# Side-chain requirements of a minibinder against a TIGR02293 family antitoxin

The target was a bacterial protein of the TIGR02293 family, the antitoxin component of a toxin-antitoxin system. The site lay in its C-terminal portion, where helices and adjoining loops form a largely hydrophobic surface bordered by charged residues.

Target sequence: MNVIEKVSADSLLGGQSVFPRSPRSGLEWVEVVRHGISSRALDAMLKSIGLSQAELAQALDIPERTLARRKREGVLSREESAKLLRLARVAARAAEVFDDLDLALAWLKTPVAALEDATPLSLVDTDIGTDSVMDTLGRIEHGVFA

Starting design, a 90-residue minibinder: SLSKEERENIEEFFSFLYKEIQTEEPKILNEEAKKIVELEGDEAESELKKLLSKLVEEAKKNPEVAALAKLFLRIMAKISDDFKSFVDSV

In silico complex, binder last:
């Protein structure tokens, strides 16, 4: 039986190359965010979800120039780290629901009727928008799997 | 031929699709799915192939339908070899 490795937030952010020990709990993630995530996670995320630098900046609500500076500095701020983790968690949740990372990423870029024809990616720049996307993923999971 | 449970799962998917995408095409597909659940044997399979072909055509026009349709078809193909053969042919 081939067990497909589960897509997770830490794996999307670069896995062990960024997190020598994978955070195992929400409290461990809090400490990671407070210390600042390595800016290498930005490049890992671009590769993982196929975004341009501009698209990533918009989804994070971080100016593109600021992200470029952080890549030179090596570490993200606490707020930038929280925003990056938020996006990674949405992508990981979508991959779980769709049981296919490529399909999940395509969905994140698609206007969704339940989101008033906004793309999920355009809404994850806020906590409220992220909540709406996560609620929609829950409805999809229950509607297709139930 | 398709089991009663498989036909019910298909009808439930189209009901869900209409709830998520409240436009004319998902509404029509849902109405057709309800009729198919009442059929049996070769007639049910023939009508199902027509319905799924219409779903594929709608998916070409609406990426949201495409995402939901691909997910549903993948799940059904895992639990039914007959359904998998049909999906692979479409």
């Amino acid at each position: 039986m081939n067990v497909i490795e589960k897509v997770s937030a830490d794996s999307l952010l670069g896995g062990q190359s960024v997190f020598p020990r994978s955070p195992r709990s929400g409290l461990e993630w809090v400490e990671v965010v407070r210390h600042g995530i390595s800016s290498r996670a930005l490049d890992a995320m671009l590769k993982s979800i196929g975004l341009s630098q501009a698209e990533l900046a918009q989804a994070l609500d971080i100016p593109e120039r600021t992200l470029a500076r952080r890549k030179r500095e090596g570490v993200l701020s606490r707020e930038e780290s929280a925003k990056l983790l938020r996006l990674a968690r949405v992508a990981a949740r979508a991959a779980e629901v769709f049981d296919d990372l490529d399909l999940a990423l395509a969905w994140l870029k698609t206007p969704v009727a339940a989101l008033e024809d906004a793309t999920p990616l355009s809404l994850v720049d806020t906590d409220i928008g992220t909540d709406s996307v996560m609620d929609t993923l829950g409805r999809i999971e229950h509607g297709v799997f139930a | 031929s398709l089991s009663k449970e498989e036909r019910e799962n298909i009808e439930e998917f189209f009901s869900f699709l209409y709830k998520e995408i409240q436009t004319e095409e998902p509404k029509i597909l849902n109405e057709e799915a309800k009729k198919i659940v009442e059929l049996e044997g070769d007639e049910a399979e023939s009508e199902l192939k027509k319905l799924l072909s219409k779903l594929v055509e709608e998916a070409k026009k609406n990426p949201e339908v495409a995402a939901l349709a691909k997910l549903f078809l993948r799940i059904m193909a895992k639990i039914s070899d007959d359904f998998k053969s049909f999906v692979d042919s479409v």

The starting binder met this site through helices 1 and 4. Helix 1 lay against the target segment from Arg139 to Val144, while helix 4 ran from target Thr110, Val112 and Ala113, past Trp107 and Phe98, to Asp99 and Asp100.

All structures and changes in binding were computational predictions, and none was measured. Each round made one substitution in the reference, the best design up to that point, and was compared with it.

## 1. Glu12 to Lys

Changing Glu12 to Lys in binder helix 1 greatly improved predicted binding, and the variant became the reference. Both side chains only grazed target Ala146, so direct contacts did not explain the gain. The reversed charge may have suited the end of the modelled target chain, where Ala146 would carry a free carboxylate.

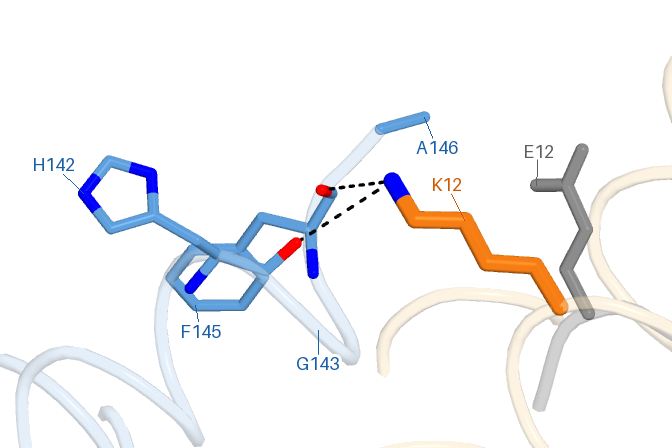
Binder Glu12 to Lys, with the old side chain in gray, the new one in orange, and target His142, Gly143, Phe145 and Ala146 in blue. Dashes in these pictures mark polar contacts in a single prediction; only those that persist from model to model count as bonds in the text.

## 2. Glu64 to Tyr

In binder helix 4, Glu64 to Tyr was strongly disfavored by the calculation. Glutamate had rested against target Val112 and hydrogen-bonded to the backbone of Ala113, whereas the variant could not be placed reliably. A rigid aromatic side chain probably could not reproduce that arrangement.

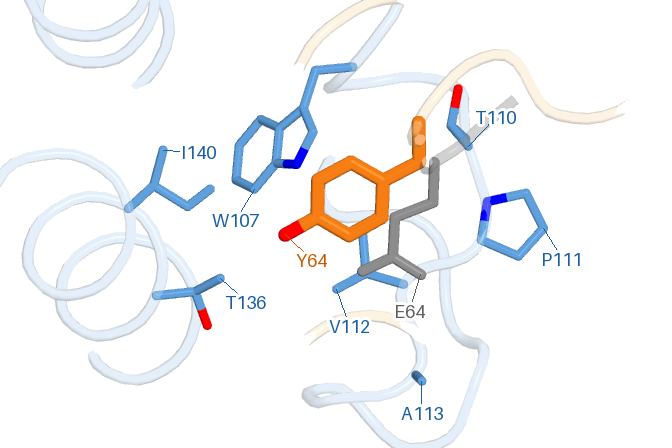
Binder Glu64 to Tyr, with target Trp107, Thr110, Val112 and Ala113.

## 3. Lys12 to Gln

The substitution of binder Lys12 to Gln sharply reduced predicted binding. Lysine had made only marginal contact with target Ala146, yet with glutamine the binding geometry became uncertain. Since both neutral glutamine and acidic glutamate fared poorly, positive charge was probably the useful property.

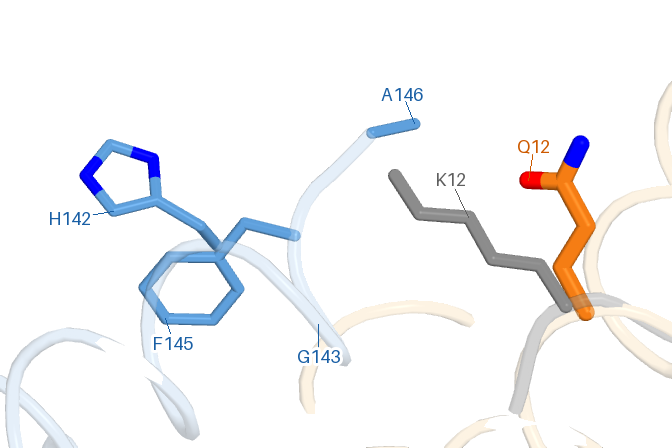
Binder Lys12 to Gln, overlaid on the earlier design's pose, with target His142, Gly143, Phe145 and Ala146.

## 4. Glu20 to Asp

With Glu20 changed to Asp in helix 1, the binder was predicted to bind far worse. Glutamate had formed a salt bridge with target Arg139, and no dependable complex emerged for the variant. Aspartate keeps the charge but is one methylene shorter, suggesting that reach mattered.

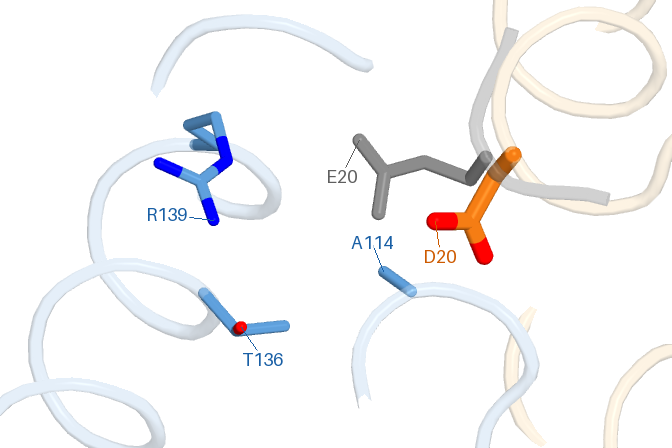
Binder Glu20 to Asp beside target Ala114, Thr136 and Arg139.

## 5. Pro63 to Val

Pro63 to Val, near the start of binder helix 4, was predicted to diminish binding greatly. Proline had only brushed target Thr110 in the reference. Valine packed against both Ala106 and Thr110, and binder Ala67 gained contact with target Leu103. The added contacts did not account for the loss; proline may instead have helped to define the beginning of the helix.

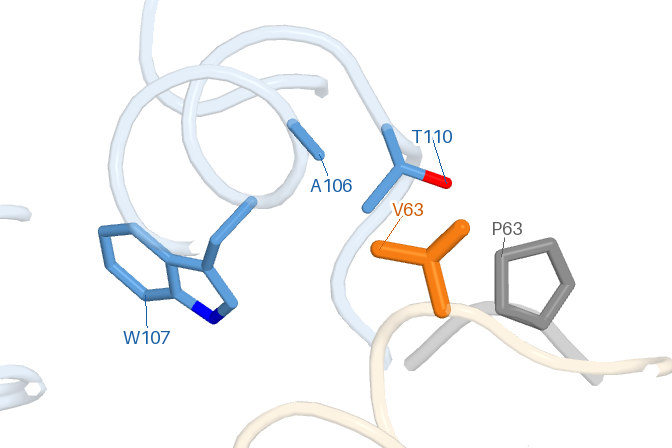
Binder Pro63 to Val, with target Ala106, Trp107 and Thr110.

## 6. Ala67 to Leu

Ala67 to Leu, in binder helix 4, was favored by the calculation and joined Lys12 in the reference. Alanine had touched target Trp107, while leucine also reached Ala106 and Thr110. Elsewhere, binder Glu20 gained packing against target Arg139. The larger aliphatic side chain plausibly covered nonpolar surface that a methyl group had left exposed.

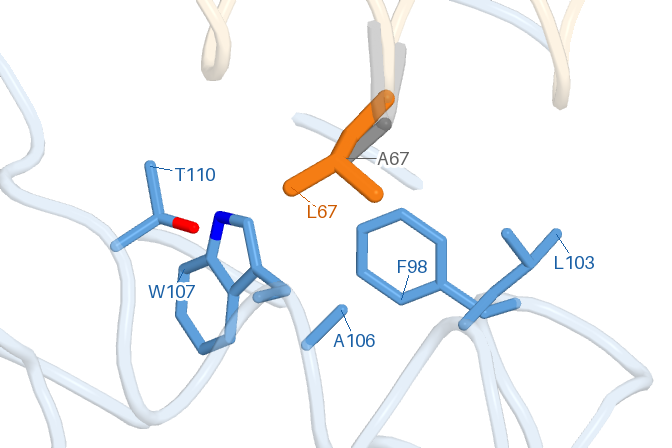
Binder Ala67 to Leu among target Phe98, Leu103, Ala106, Trp107 and Thr110.

## 7. Arg74 to Lys

Predicted binding was essentially unchanged by Arg74 to Lys in binder helix 4, and the reference kept arginine. Lysine preserved the salt bridge with target Asp100 and added a hydrogen bond to the backbone of Asp99. This acidic edge appeared to accept either positive side chain.

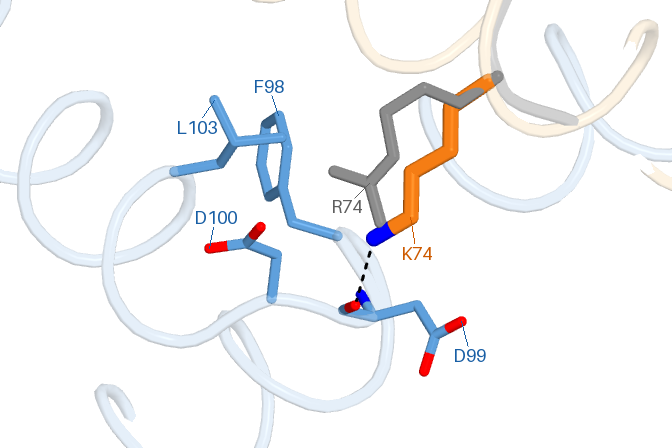
Binder Arg74 to Lys, with target Phe98, Asp99, Asp100 and Leu103.

## 8. Leu67 to Ile

Binder Leu67 to Ile left predicted binding about the same and was not carried forward. Isoleucine retained contact with target Ala106, Trp107 and Thr110 and extended to Phe98 and Leu103. Touching more residues brought no evident advantage, perhaps because the isomers bury similar nonpolar volumes.

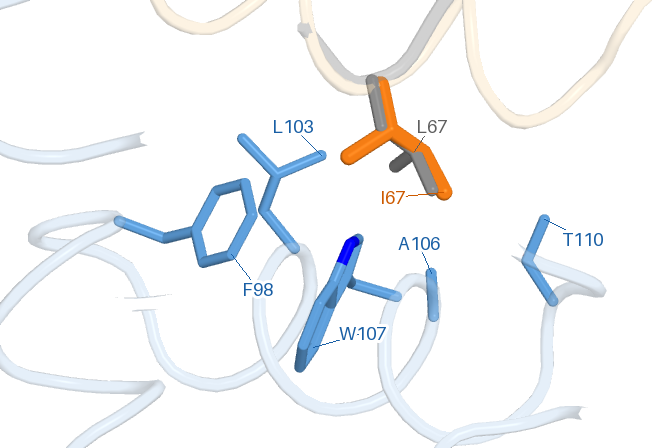
Binder Leu67 to Ile among target Phe98, Leu103, Ala106, Trp107 and Thr110.

## 9. Glu64 to Val

When binder Glu64 was changed to Val, predicted binding fell steeply. The variant had no well-defined position on the target. Valine might suit the nonpolar target Val112, but its side chain cannot replace the hydrogen bond to the Ala113 backbone, a likely source of the penalty.

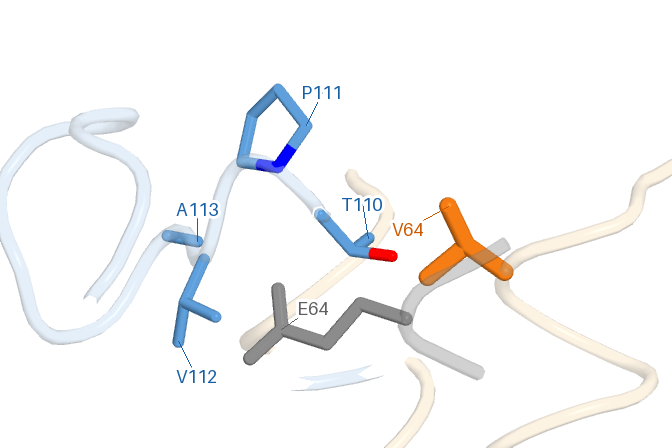
Binder Glu64 to Val beside target Thr110, Pro111, Val112 and Ala113.

## 10. Phe16 to Tyr

Phe16 to Tyr, in binder helix 1, was heavily disfavored by the calculation. Phenylalanine had lain across target Arg139, Ile140, Gly143 and Val144. Tyrosine kept only Ile140 and Gly143, and binder Ile75 also lost contact with target Val144. The added hydroxyl probably displaced the ring from a close fit against the target helix.

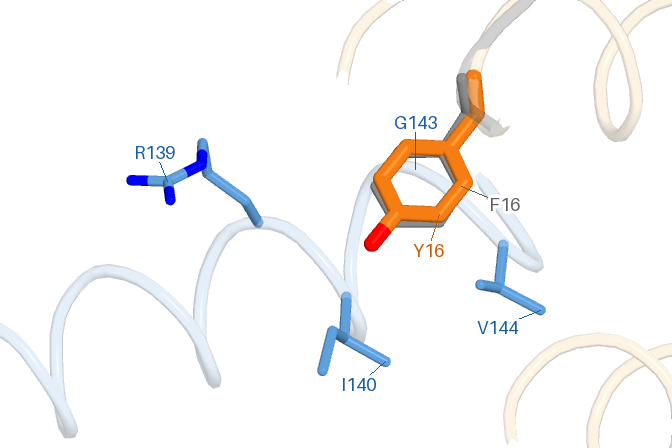
Binder Phe16 to Tyr, with target Arg139, Ile140, Gly143 and Val144.

## 11. Phe13 to Tyr

One helical turn away, binder Phe13 to Tyr greatly reduced predicted binding. Phenylalanine had packed against target Val144, and the variant yielded no trustworthy docking arrangement. Burying a hydroxyl without a hydrogen-bond partner is costly, which may have been the difficulty here.

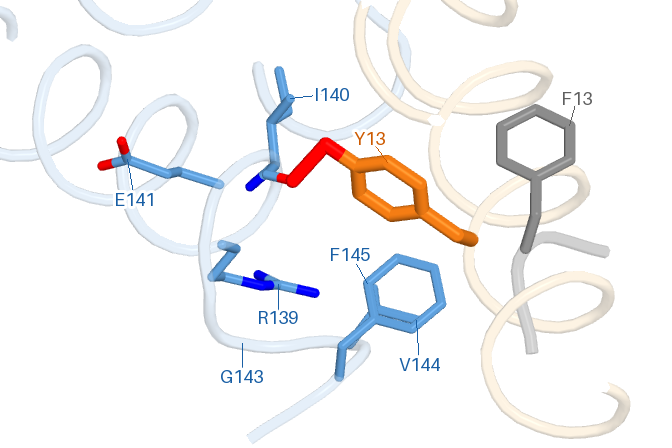
Binder Phe13 to Tyr, with target Ile140, Gly143, Val144 and Phe145.

## 12. Glu64 to Trp

The binder carrying Glu64 to Trp was predicted to bind much worse. Its placement was too uncertain to show what replaced the contacts with target Val112 and Ala113. Tyrosine, valine and tryptophan differ widely in size, so their shared outcome pointed to loss of the carboxylate more than to bulk alone.

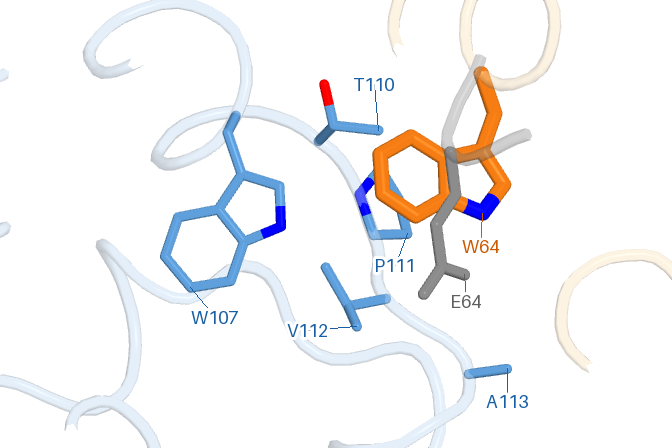
Binder Glu64 to Trp beside target Trp107, Thr110, Pro111, Val112 and Ala113.

## 13. Ile75 to Lys

Ile75 to Lys, in binder helix 4, was predicted to boost binding and entered the reference alongside Lys12 and Leu67. Like isoleucine, lysine lay against target Val144 and Phe145, presumably through its methylene chain. The new contacts arose at binder Lys12, which hydrogen-bonded to the backbone of target His142 and packed against Gly143. The benefit may therefore have been indirect, through better seating of helix 1.

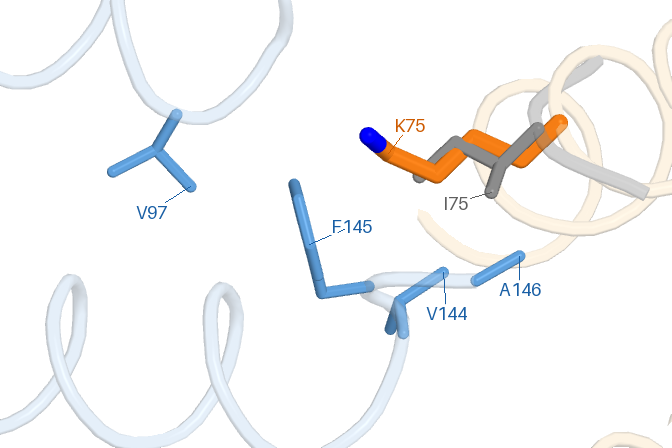
Binder Ile75 to Lys, with target Val97, Val144, Phe145 and Ala146.

## 14. Leu67 to Val

Binder Leu67 to Val made little difference to predicted binding, so leucine stayed. Valine kept target Ala106 and Trp107, gave up Thr110, and gained Phe98 and Leu103. The patch seemed to prefer an aliphatic group larger than alanine without demanding a particular shape.

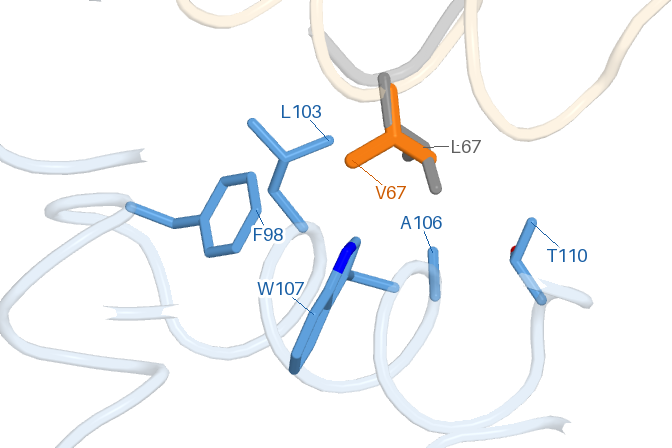
Binder Leu67 to Val among target Phe98, Leu103, Ala106, Trp107 and Thr110.

## 15. Phe13 to Arg

Changing binder Phe13 to Arg caused a large drop in predicted binding. Arginine still packed against target Val144 and added a hydrogen bond to its backbone, while binder Gln22 and Leu68 reached target Ala113 and Phe98, respectively. However, binder Lys12 lost target His142 and Gly143, and binder Phe16 lost target Val144. Together with the tyrosine result, this suggested that polar groups at position 13 disturbed the fit of helix 1.

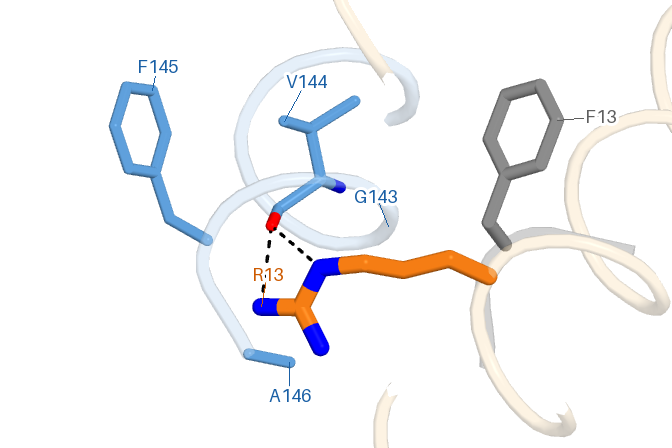
Binder Phe13 to Arg, with target Gly143, Val144, Phe145 and Ala146.

## 16. Glu20 to Ile

Binder Glu20 to Ile reduced predicted binding. The salt bridge and packing with target Arg139 gave way to glancing contacts with Ala113, Ala114, Thr136, Arg139 and Ile140. Binder Lys12 lost target His142 and Gly143, and binder Lys75 lost target Phe145. New packing by binder Phe72, Arg74 and Ile79, against target Val144, Asp100 and Phe145 respectively, apparently did not compensate. The contacts left unexplained why the penalty was milder than with aspartate.

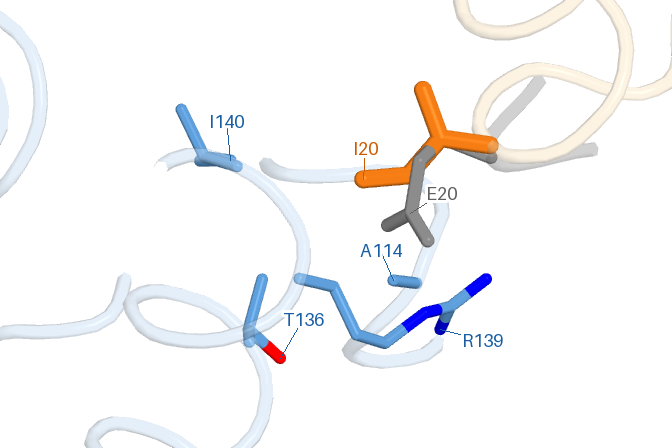
Binder Glu20 to Ile beside target Ala114, Thr136, Arg139 and Ile140.

## 17. Phe72 to Asn

Phe72 to Asn, in binder helix 4, was strongly disfavored by the calculation. Neither residue did more than skim target Val144, but binder Lys12 lost its contacts with target His142 and Gly143. The phenyl ring may have supported the binder's own core, holding the interface helices in register.

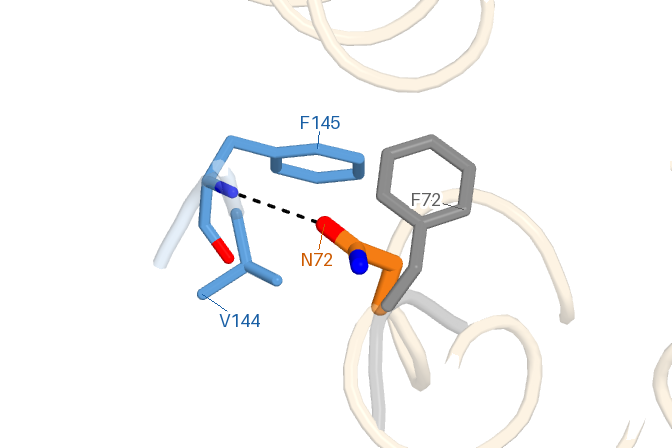
Binder Phe72 to Asn, with target Val144 and Phe145.

## 18. Asn9 to His

Asn9 to His, in binder helix 1, left predicted binding effectively unchanged and was not adopted. Asparagine had lightly touched target Phe145, whereas histidine made no persistent target contact, and binder Ile21 lost its packing against target Ala113. Position 9 thus appeared peripheral.

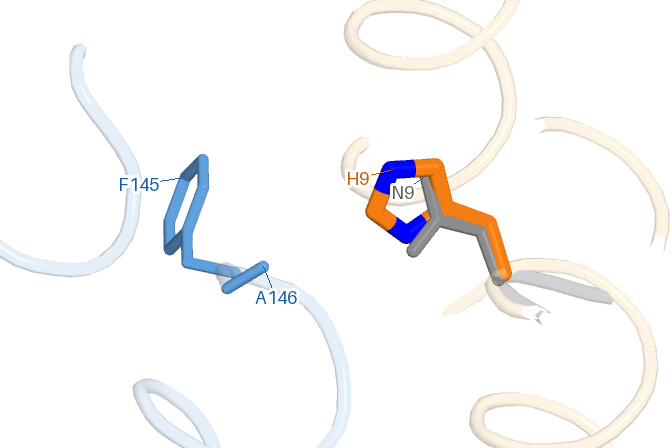
Binder Asn9 to His, with target Phe145 and Ala146.

## The final design and the preferences of the target

The best design was the reference established in round 13, which combined Glu12 to Lys, Ala67 to Leu and Ile75 to Lys. It was predicted to bind far better than the starting design, and its interface was modelled with confidence.

Final sequence: SLSKEERENIEKFFSFLYKEIQTEEPKILNEEAKKIVELEGDEAESELKKLLSKLVEEAKKNPEVALLAKLFLRKMAKISDDFKSFVDSV

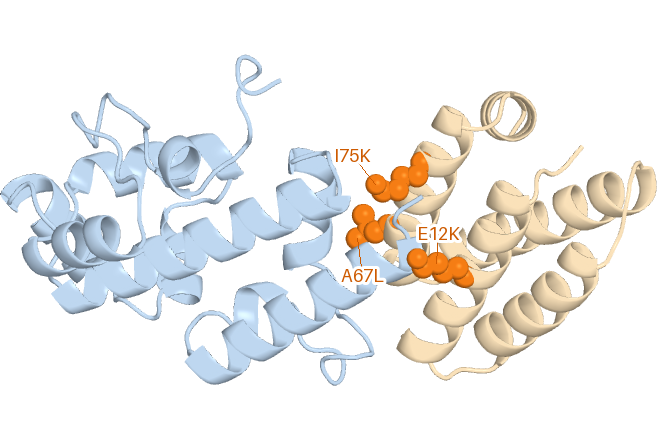
The whole final complex, with the target in pale blue, the binder in pale orange, and side chains that differ from the start as orange spheres.

On binder helix 1, the predictions favored phenylalanines at positions 13 and 16 against the target helix around Gly143 and Val144. Charged residues flanked them: lysine at 12, by the backbone of target His142, and glutamate at 20, long enough to pair with target Arg139.

On binder helix 4, they favored glutamate at 64 for the backbone of target Ala113, and leucine, isoleucine or valine at 67 over target Trp107. Either arginine or lysine at 74 suited target Asp100, and lysine was preferred to isoleucine at 75. Binder Leu68 and Leu71 supplied further hydrophobic packing, and Lys78 paired with target Asp99, although these positions were not varied.

The predictions argued against polar groups at binder positions 13 and 16, loss of positive charge at 12, and replacement of the glutamates at 20 and 64. They also favored keeping Pro63 and Phe72 despite their slight contact with the target, probably because these residues maintained the shape on which the interface depended.